The target is a DUF1643 domain-containing protein from Bacteroidota.

Target sequence: MELFNSITKTAVISDCKKYRYELSRVWDDTKPKVLFIMHNPSTADANDDDPTIRRCIGFARKWGYGGIYVGNLIPYRCTDPKELLSIPFDVAIGHPFSNTVHINKMADICSLHVLAYGNPAINICLLELFDDRWHYLKLTKAGNPGHPLYLKGDLTPKKLRS

Starting minibinder sequence: MTPEEAKKVLDEIFEEFREEFLKENPVTEEEIKKIYESEVLAKAMFYGVAIPFFIKQGLTPEEAKEELRKYKEQYLEALAEIVKQLR

Predicted structure:
Amino acid sequence: MELFNSITKTAVISDCKKYRYELSRVWDDTKPKVLFIMHNPSTADANDDDPTIRRCIGFARKWGYGGIYVGNLIPYRCTDPKELLSIPFDVAIGHPFSNTVHINKMADICSLHVLAYGNPAINICLLELFDDRWHYLKLTKAGNPGHPLYLKGDLTPKKLRS
Amino acid sequence: MTPEEAKKVLDEIFEEFREEFLKENPVTEEEIKKIYESEVLAKAMFYGVAIPFFIKQGLTPEEAKEELRKYKEQYLEALAEIVKQLR
């Protein structure tokens, strides 16, 4: 009970506030952690859990994990991913490769790695880039790993490749 | 450029960057695995953001490679940081 009353919350947000590189919620530091990779961060306050973060926490608790880390394919904070199509790509990616460094750090902390970025705005299959250490919950009809908000809460991680 | 050509562009450009990094930086087997893991994440970011833009502008594969090479030094710095975190 005491562990459920105390969640350590962190985020790594750029000084300009446009980019979020890391987010974590840890309720039991003695247990393993889960990394979720989504498409891009929302503009919601980093200290408040939006519905997507609450969903990820729910999955991780059900699976017996002690925390989540959240990374994104694109670090640019926006509510509507269609905005990414209208800005220069160097603005969308921020300081180049800072996002990659942060995701690698979080991946080292976590023992389970889940892709959850949904369908890209342009019909391309990113899944072919990822190797067998990655997992997903359910594939969309287009073959992409489904975003956690739209999935049933009783799903378990599946290996991308067996 | 087609999606198949875009994958080839990314594979070739990140192989180029990796080879340049390894010339200057001896690494362990664990570190080499991390470099390959980094490439997956970097490719996914560029494939999701930059590649659609290059396709829309009608860039050839070589033109796309030239645009990506502008980020080489920044990527090599990121690899150095990633390897440093293992040590």

Every structure and binding outcome described here was computed, not measured.

Round 1 swapped binder Ala42 to Phe and Phe54 to Asp in helix 2, and Tyr71 to Glu in helix 3. The variant's predicted affinity decreased. Phe42 added contact with target Thr100, but Asp54 let go of target Phe89, and Glu71 retained only Phe97 from the tyrosine's hold on target Phe89, Ile93, Pro96 and Phe97. Acids probably suited this hydrophobic patch poorly. The start remained the running best.

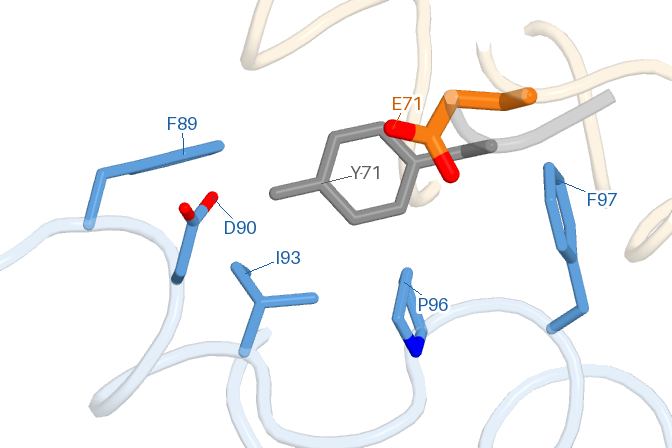
Binder Tyr71 to Glu near target Phe89, Ile93, Pro96 and Phe97, with the old side chain gray, the new one orange and target residues blue. In every panel, a dashed line is a polar contact in that particular model; the text follows the consensus of the predictions, so the two can differ.

Round 2 swapped Glu37 to Gln and Phe46 to Leu, both in binder helix 2. I'd call the pair a predicted winner for binding. Gln37 still lay against target Arg133 without the salt bridge, while Leu46 gave up the ring's contacts with target Ile93 and Phe97. These losses did not explain the gain. Both swaps were carried forward.

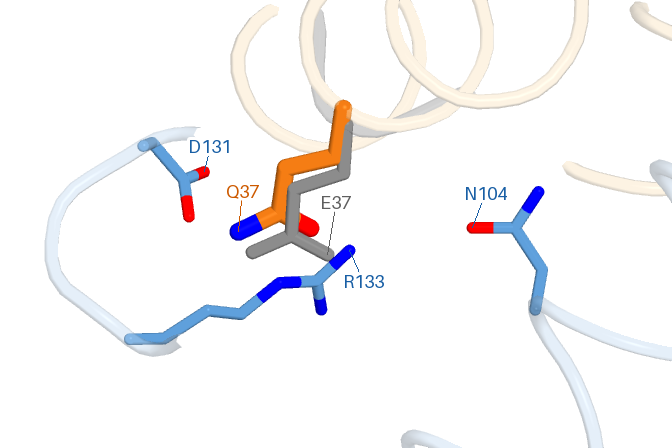
Binder Glu37 to Gln near target Asn104, Asp131 and Arg133.

Round 3 swapped Leu46 to Phe and Tyr47 to Arg in binder helix 2. This binder was predicted to be a far weaker hit than the running best. Tyr47 had rested on target Ile124, Leu126 and Leu129, but the variant could not be placed reliably, leaving the cause unclear.

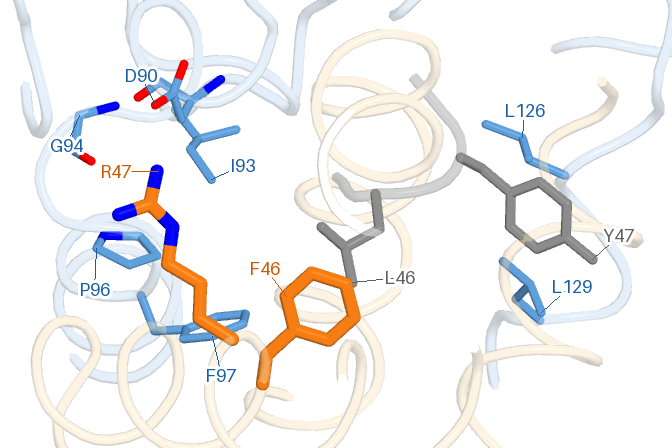
Binder Tyr47 to Arg and Leu46 to Phe, overlaid on the earlier pose near target Ile93, Phe97, Leu126 and Leu129.

Round 4 swapped Val40 to Pro in binder helix 2, and Gln74 to Arg and Tyr75 to Phe in helix 3. One would expect this variant to bind far more weakly. Arg74 gained a salt bridge to target Asp90 and a hydrogen bond to the target's Gly94 backbone, and Phe75 stayed on target Phe97. Pro40, however, lost target Phe130, and proline may have distorted the helix.

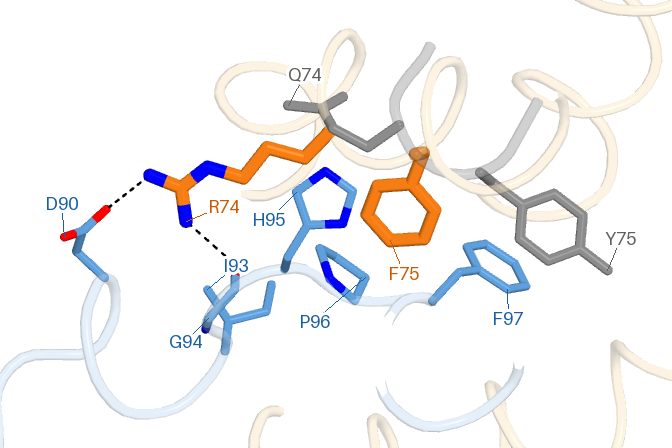
Binder Gln74 to Arg and Tyr75 to Phe near target Asp90, Gly94, Pro96 and Phe97.

Round 5 swapped Tyr47 to Arg, Val49 to Ile and Phe53 to Lys in binder helix 2. The set was predicted to be affinity-enhancing. Arg47 preserved the tyrosine's hydrophobic contacts, adding a salt bridge to target Glu128 and a hydrogen bond to the target's Cys125 backbone. Ile49 exchanged target Phe89 for Leu84. Lys53 stayed on target Phe89 and hydrogen-bonded to the backbone of target Leu84, Leu85 and Ile87. Long basic side chains plausibly suited both sites, with stems covering nonpolar surface and tips reaching polar partners. All three swaps entered the running best, though none was tested alone.

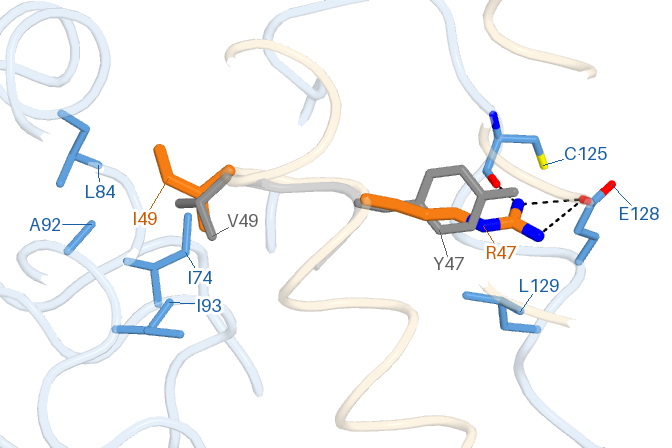
Binder Tyr47 to Arg and Val49 to Ile near target Ile74, Leu84, Cys125 and Glu128.

Round 6 swapped Leu46 to Phe in binder helix 2, and Ala78 to Gly and Gln85 to Met in helix 3. Predicted affinity fell sharply. Leu46 had by now settled against target Phe97, while Ala78 and Gln85 only grazed the target. No dependable pose emerged to explain the drop.

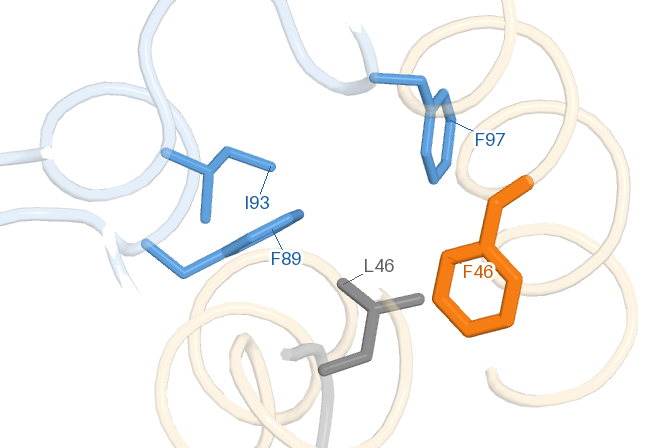
Binder Leu46 to Phe, overlaid on the earlier pose near target Phe89, Ile93 and Phe97.

Round 7 combined binder Leu46 to Phe and Ala78 to Gly with Gly48 to Ile in helix 2. I'd call this a predicted loser for binding. Phe46 moved onto target Phe89, Ile93 and Pro96, and Ile48 reached target His39, Leu73, Ile74 and Leu126, where glycine had merely brushed Ile74. Yet binder Phe14 and Ala44 lost target Phe97 and Phe130, respectively. The bulk may have displaced existing packing, or Gly78 may have loosened helix 3.

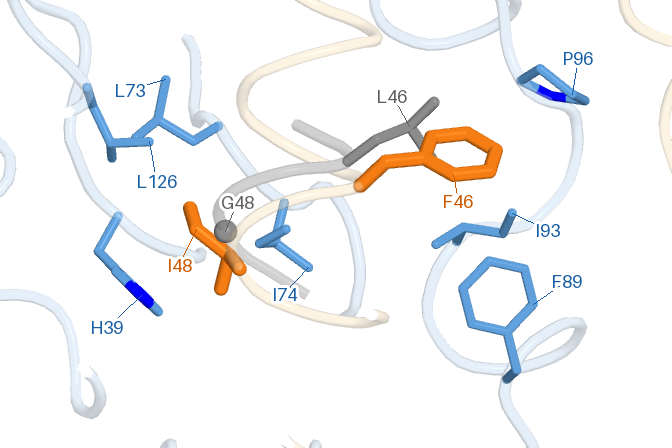
Binder Gly48 to Ile and Leu46 to Phe near target His39, Leu73, Ile74, Phe89 and Ile93.

Round 8 swapped Ala78 to Gly, Ile82 to Leu and Gln85 to Met in binder helix 3. The result was a far weaker predicted hit than the running best. Residue 82 moved from target Val101 to Phe97, and Met85 took up Val101. Binder Phe14 and Gln37 lost their packing, suggesting a disturbance beyond the edited helix.

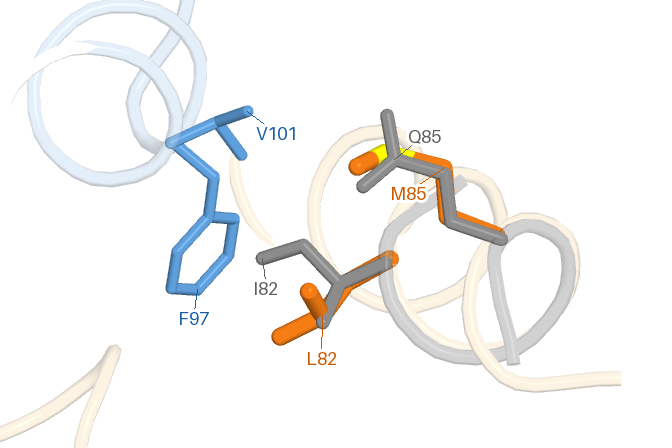
Binder Ile82 to Leu and Gln85 to Met near target Phe97 and Val101, with the old binder overlaid on the new pose.

Round 9 swapped Gln37 to Met and Ala50 to Glu in binder helix 2, and Gln85 to Val in helix 3. Weaker binding would be expected. Met37 reached target Asn104 and Ala107 but could not reproduce glutamine's hydrogen bond to target Arg133. Glu50 put a charge against target Phe89, and Val85 had no lasting contact. Either the lost bond or the new charge could have contributed.

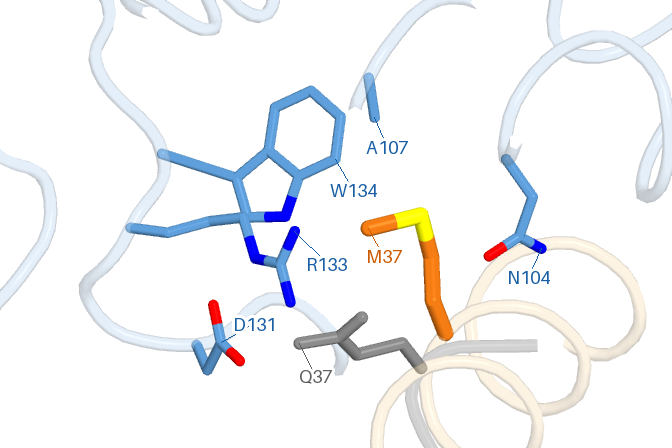
Binder Gln37 to Met near target Asn104, Ala107 and Arg133.

Round 10 swapped Met45 to Trp and Ala50 to Val in binder helix 2, and Tyr71 to Ile in helix 3. The combination was predicted to be strongly affinity-reducing. Trp45 and Val50 found no new partners despite their size. Ile71 touched target Phe89 and Phe97 but lost the tyrosine's contact with target Pro96 and its hydrogen bond to target Asp90. Crowding and the missing hydroxyl were both plausible causes.

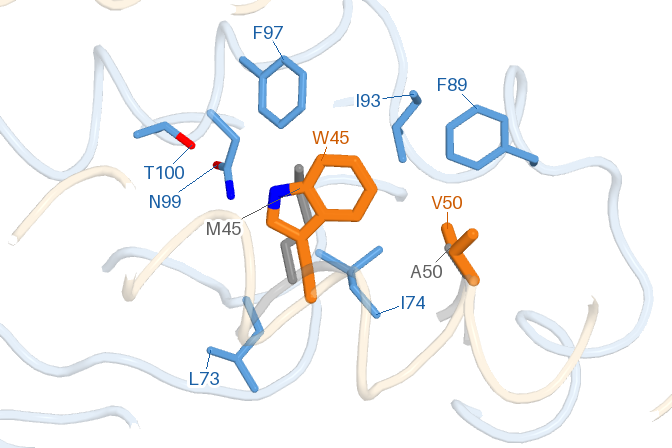
Binder Met45 to Trp and Ala50 to Val near target Leu73, Phe89, Ile93 and Phe97.

Round 11 paired binder Leu46 to Phe with Gln85 to Met. Modelled affinity decreased greatly. Phe46 spread across target Phe89, Ile93, Pro96 and Phe97, and Met85 engaged target Val101 and Lys105. Meanwhile, binder Met45 lost target Phe97, and binder Lys7 and Arg47 lost target Ile124. The new packing seemed to come at the expense of the old.

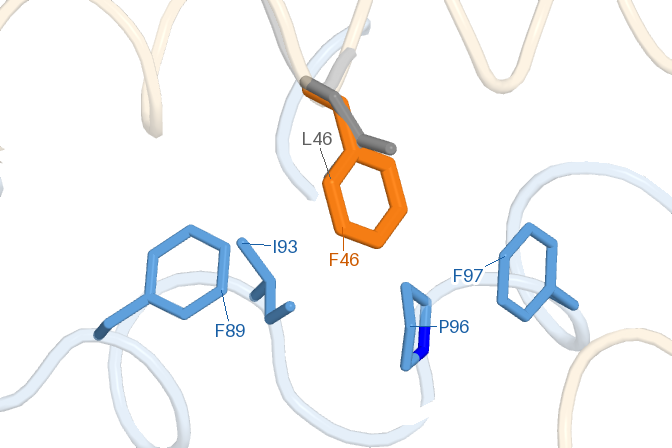
Binder Leu46 to Phe near target Phe89, Ile93, Pro96 and Phe97.

Round 12 swapped Leu41 to Pro, Ile49 to His and Ile51 to Thr in binder helix 2. I'd call these a heavy predicted loser. Leu41 had covered target Thr100 and Ile103, Ile49 had nestled among target Ile74, Leu84 and Ala92, and Ile51 had skimmed target Ile122 and Ile124. The variant's pose was uncertain, but a helix-breaking proline and polar replacements at hydrophobic sites were likely liabilities.

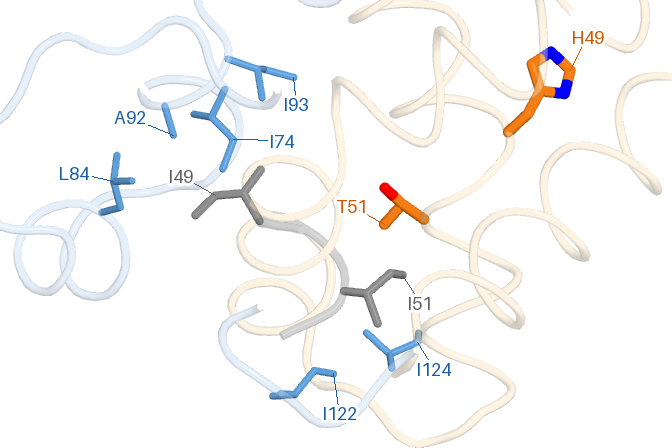
Binder Ile49 to His and Ile51 to Thr, overlaid on the earlier pose near target Ile74, Leu84, Ile122 and Ile124.

Round 13 swapped Leu41 to Phe and Phe54 to Tyr in binder helix 2. This binder was a weaker predicted hit than the running best. Phe41 added target Trp134 to the leucine's partners, but Tyr54 left target Phe89, and binder Lys53 lost its bond to the target's Leu84 backbone. As in round 1, a more polar residue 54 may have fitted poorly beside that ring.

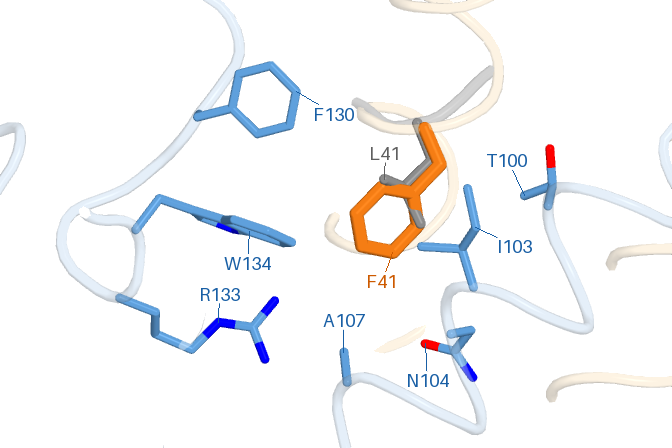
Binder Leu41 to Phe near target Thr100, Ile103 and Trp134.

Round 14 swapped Lys53 to Leu in binder helix 2, and Tyr71 to Asn and Tyr75 to Met in helix 3. One would expect much weaker binding. Leu53 touched target Leu85 and Phe89 but could not make lysine's backbone hydrogen bonds. The shorter Asn71 lost the bond to target Asp90, while Met75 stayed on target Phe97. Losing both polar anchors probably mattered.

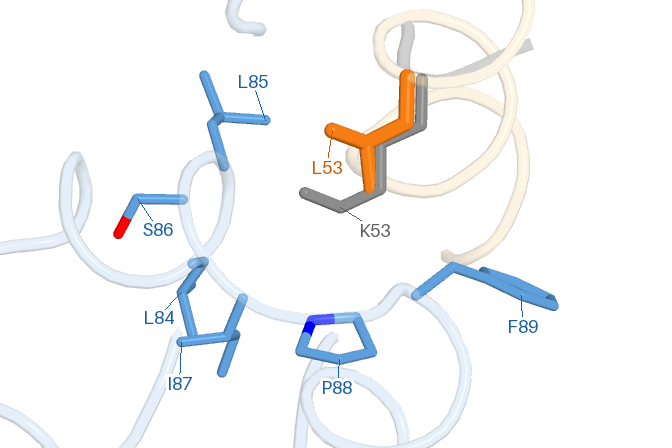
Binder Lys53 to Leu near target Leu84, Leu85, Ile87 and Phe89.

Round 15 swapped Gln37 to Glu and Lys53 to Phe in binder helix 2, and Gln85 to Arg in helix 3. These were computed to be strongly affinity-reducing. The binder shifted, and none of the new side chains held the target, leaving the former hydrogen bonds to target Arg133 and the backbone around Leu85 unmade. Glu37 and Phe53 had both made contacts in the starting design, so their fit apparently depended on context.

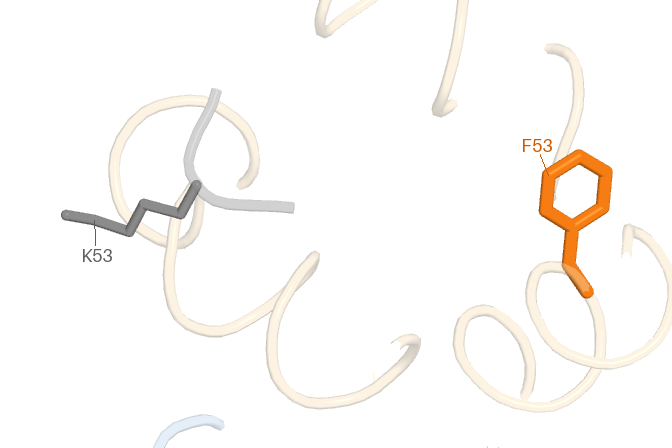
Binder Lys53 to Phe, with the old binder overlaid on the new pose and no target residue near enough to draw.

Round 16 swapped Lys7 to Ser in binder helix 1 and Ala50 to Lys in helix 2. Predicted affinity dropped steeply. Ser7 lost the lysine's packing on target Ile124 and salt bridge to target Glu128. Lys50 left target Phe89 to pair with Asp90, and the binder moved. The new salt bridge apparently did not compensate.

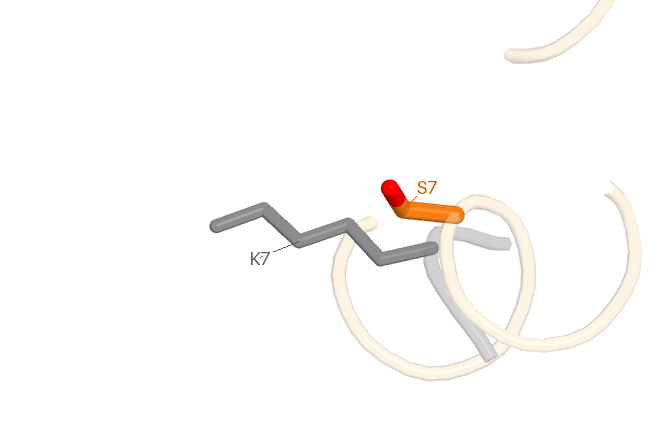
Binder Lys7 to Ser, with the old binder overlaid on the new pose and no target residue near enough to draw.

The best design overall came from round 5, carrying Gln37, Leu46, Arg47, Ile49 and Lys53. It was predicted to bind far better than the start, with a confidently modelled interface.

Final sequence: MTPEEAKKVLDEIFEEFREEFLKENPVTEEEIKKIYQSEVLAKAMLRGIAIPKFIKQGLTPEEAKEELRKYKEQYLEALAEIVKQLR

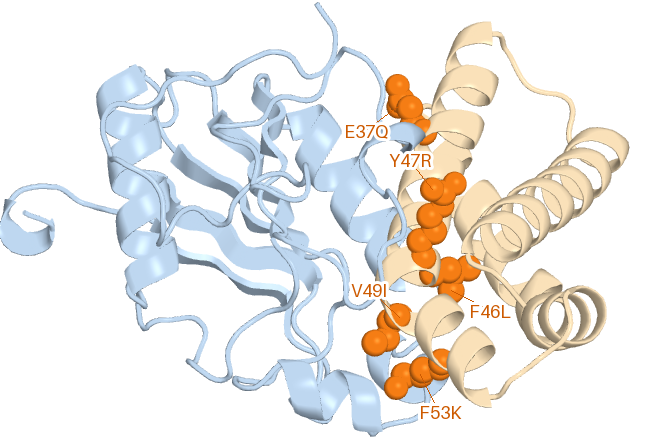
The final complex, with the target pale blue, the binder pale orange and side chains differing from the start as orange spheres.

The predictions favored a hydrophobic center bordered by polar anchors, although grouped swaps left individual contributions uncertain. Binder helix 2 carried most of the interface: Val40 on target Leu129 and Phe130, Leu41 on target Ile103, Met45 and Leu46 on target Phe97, Ile49 near target Ile74 and Leu84, and small Ala50 and aromatic Phe54 on target Phe89. At the borders, they favored long basic side chains at binder positions 7 and 47 for target Glu128, lysine at 53 for the target's Leu84, Leu85 and Ile87 backbone, glutamine at 37 for target Arg133, and tyrosine at 71 for target Phe89, Asp90 and Pro96.

They disfavored variants with proline in helix 2, glycine at 78, polar replacements at 49 or 54, or extra bulk at 41, 45, 46, 48 or 50. Added contacts often accompanied weaker predicted binding when established ones were lost.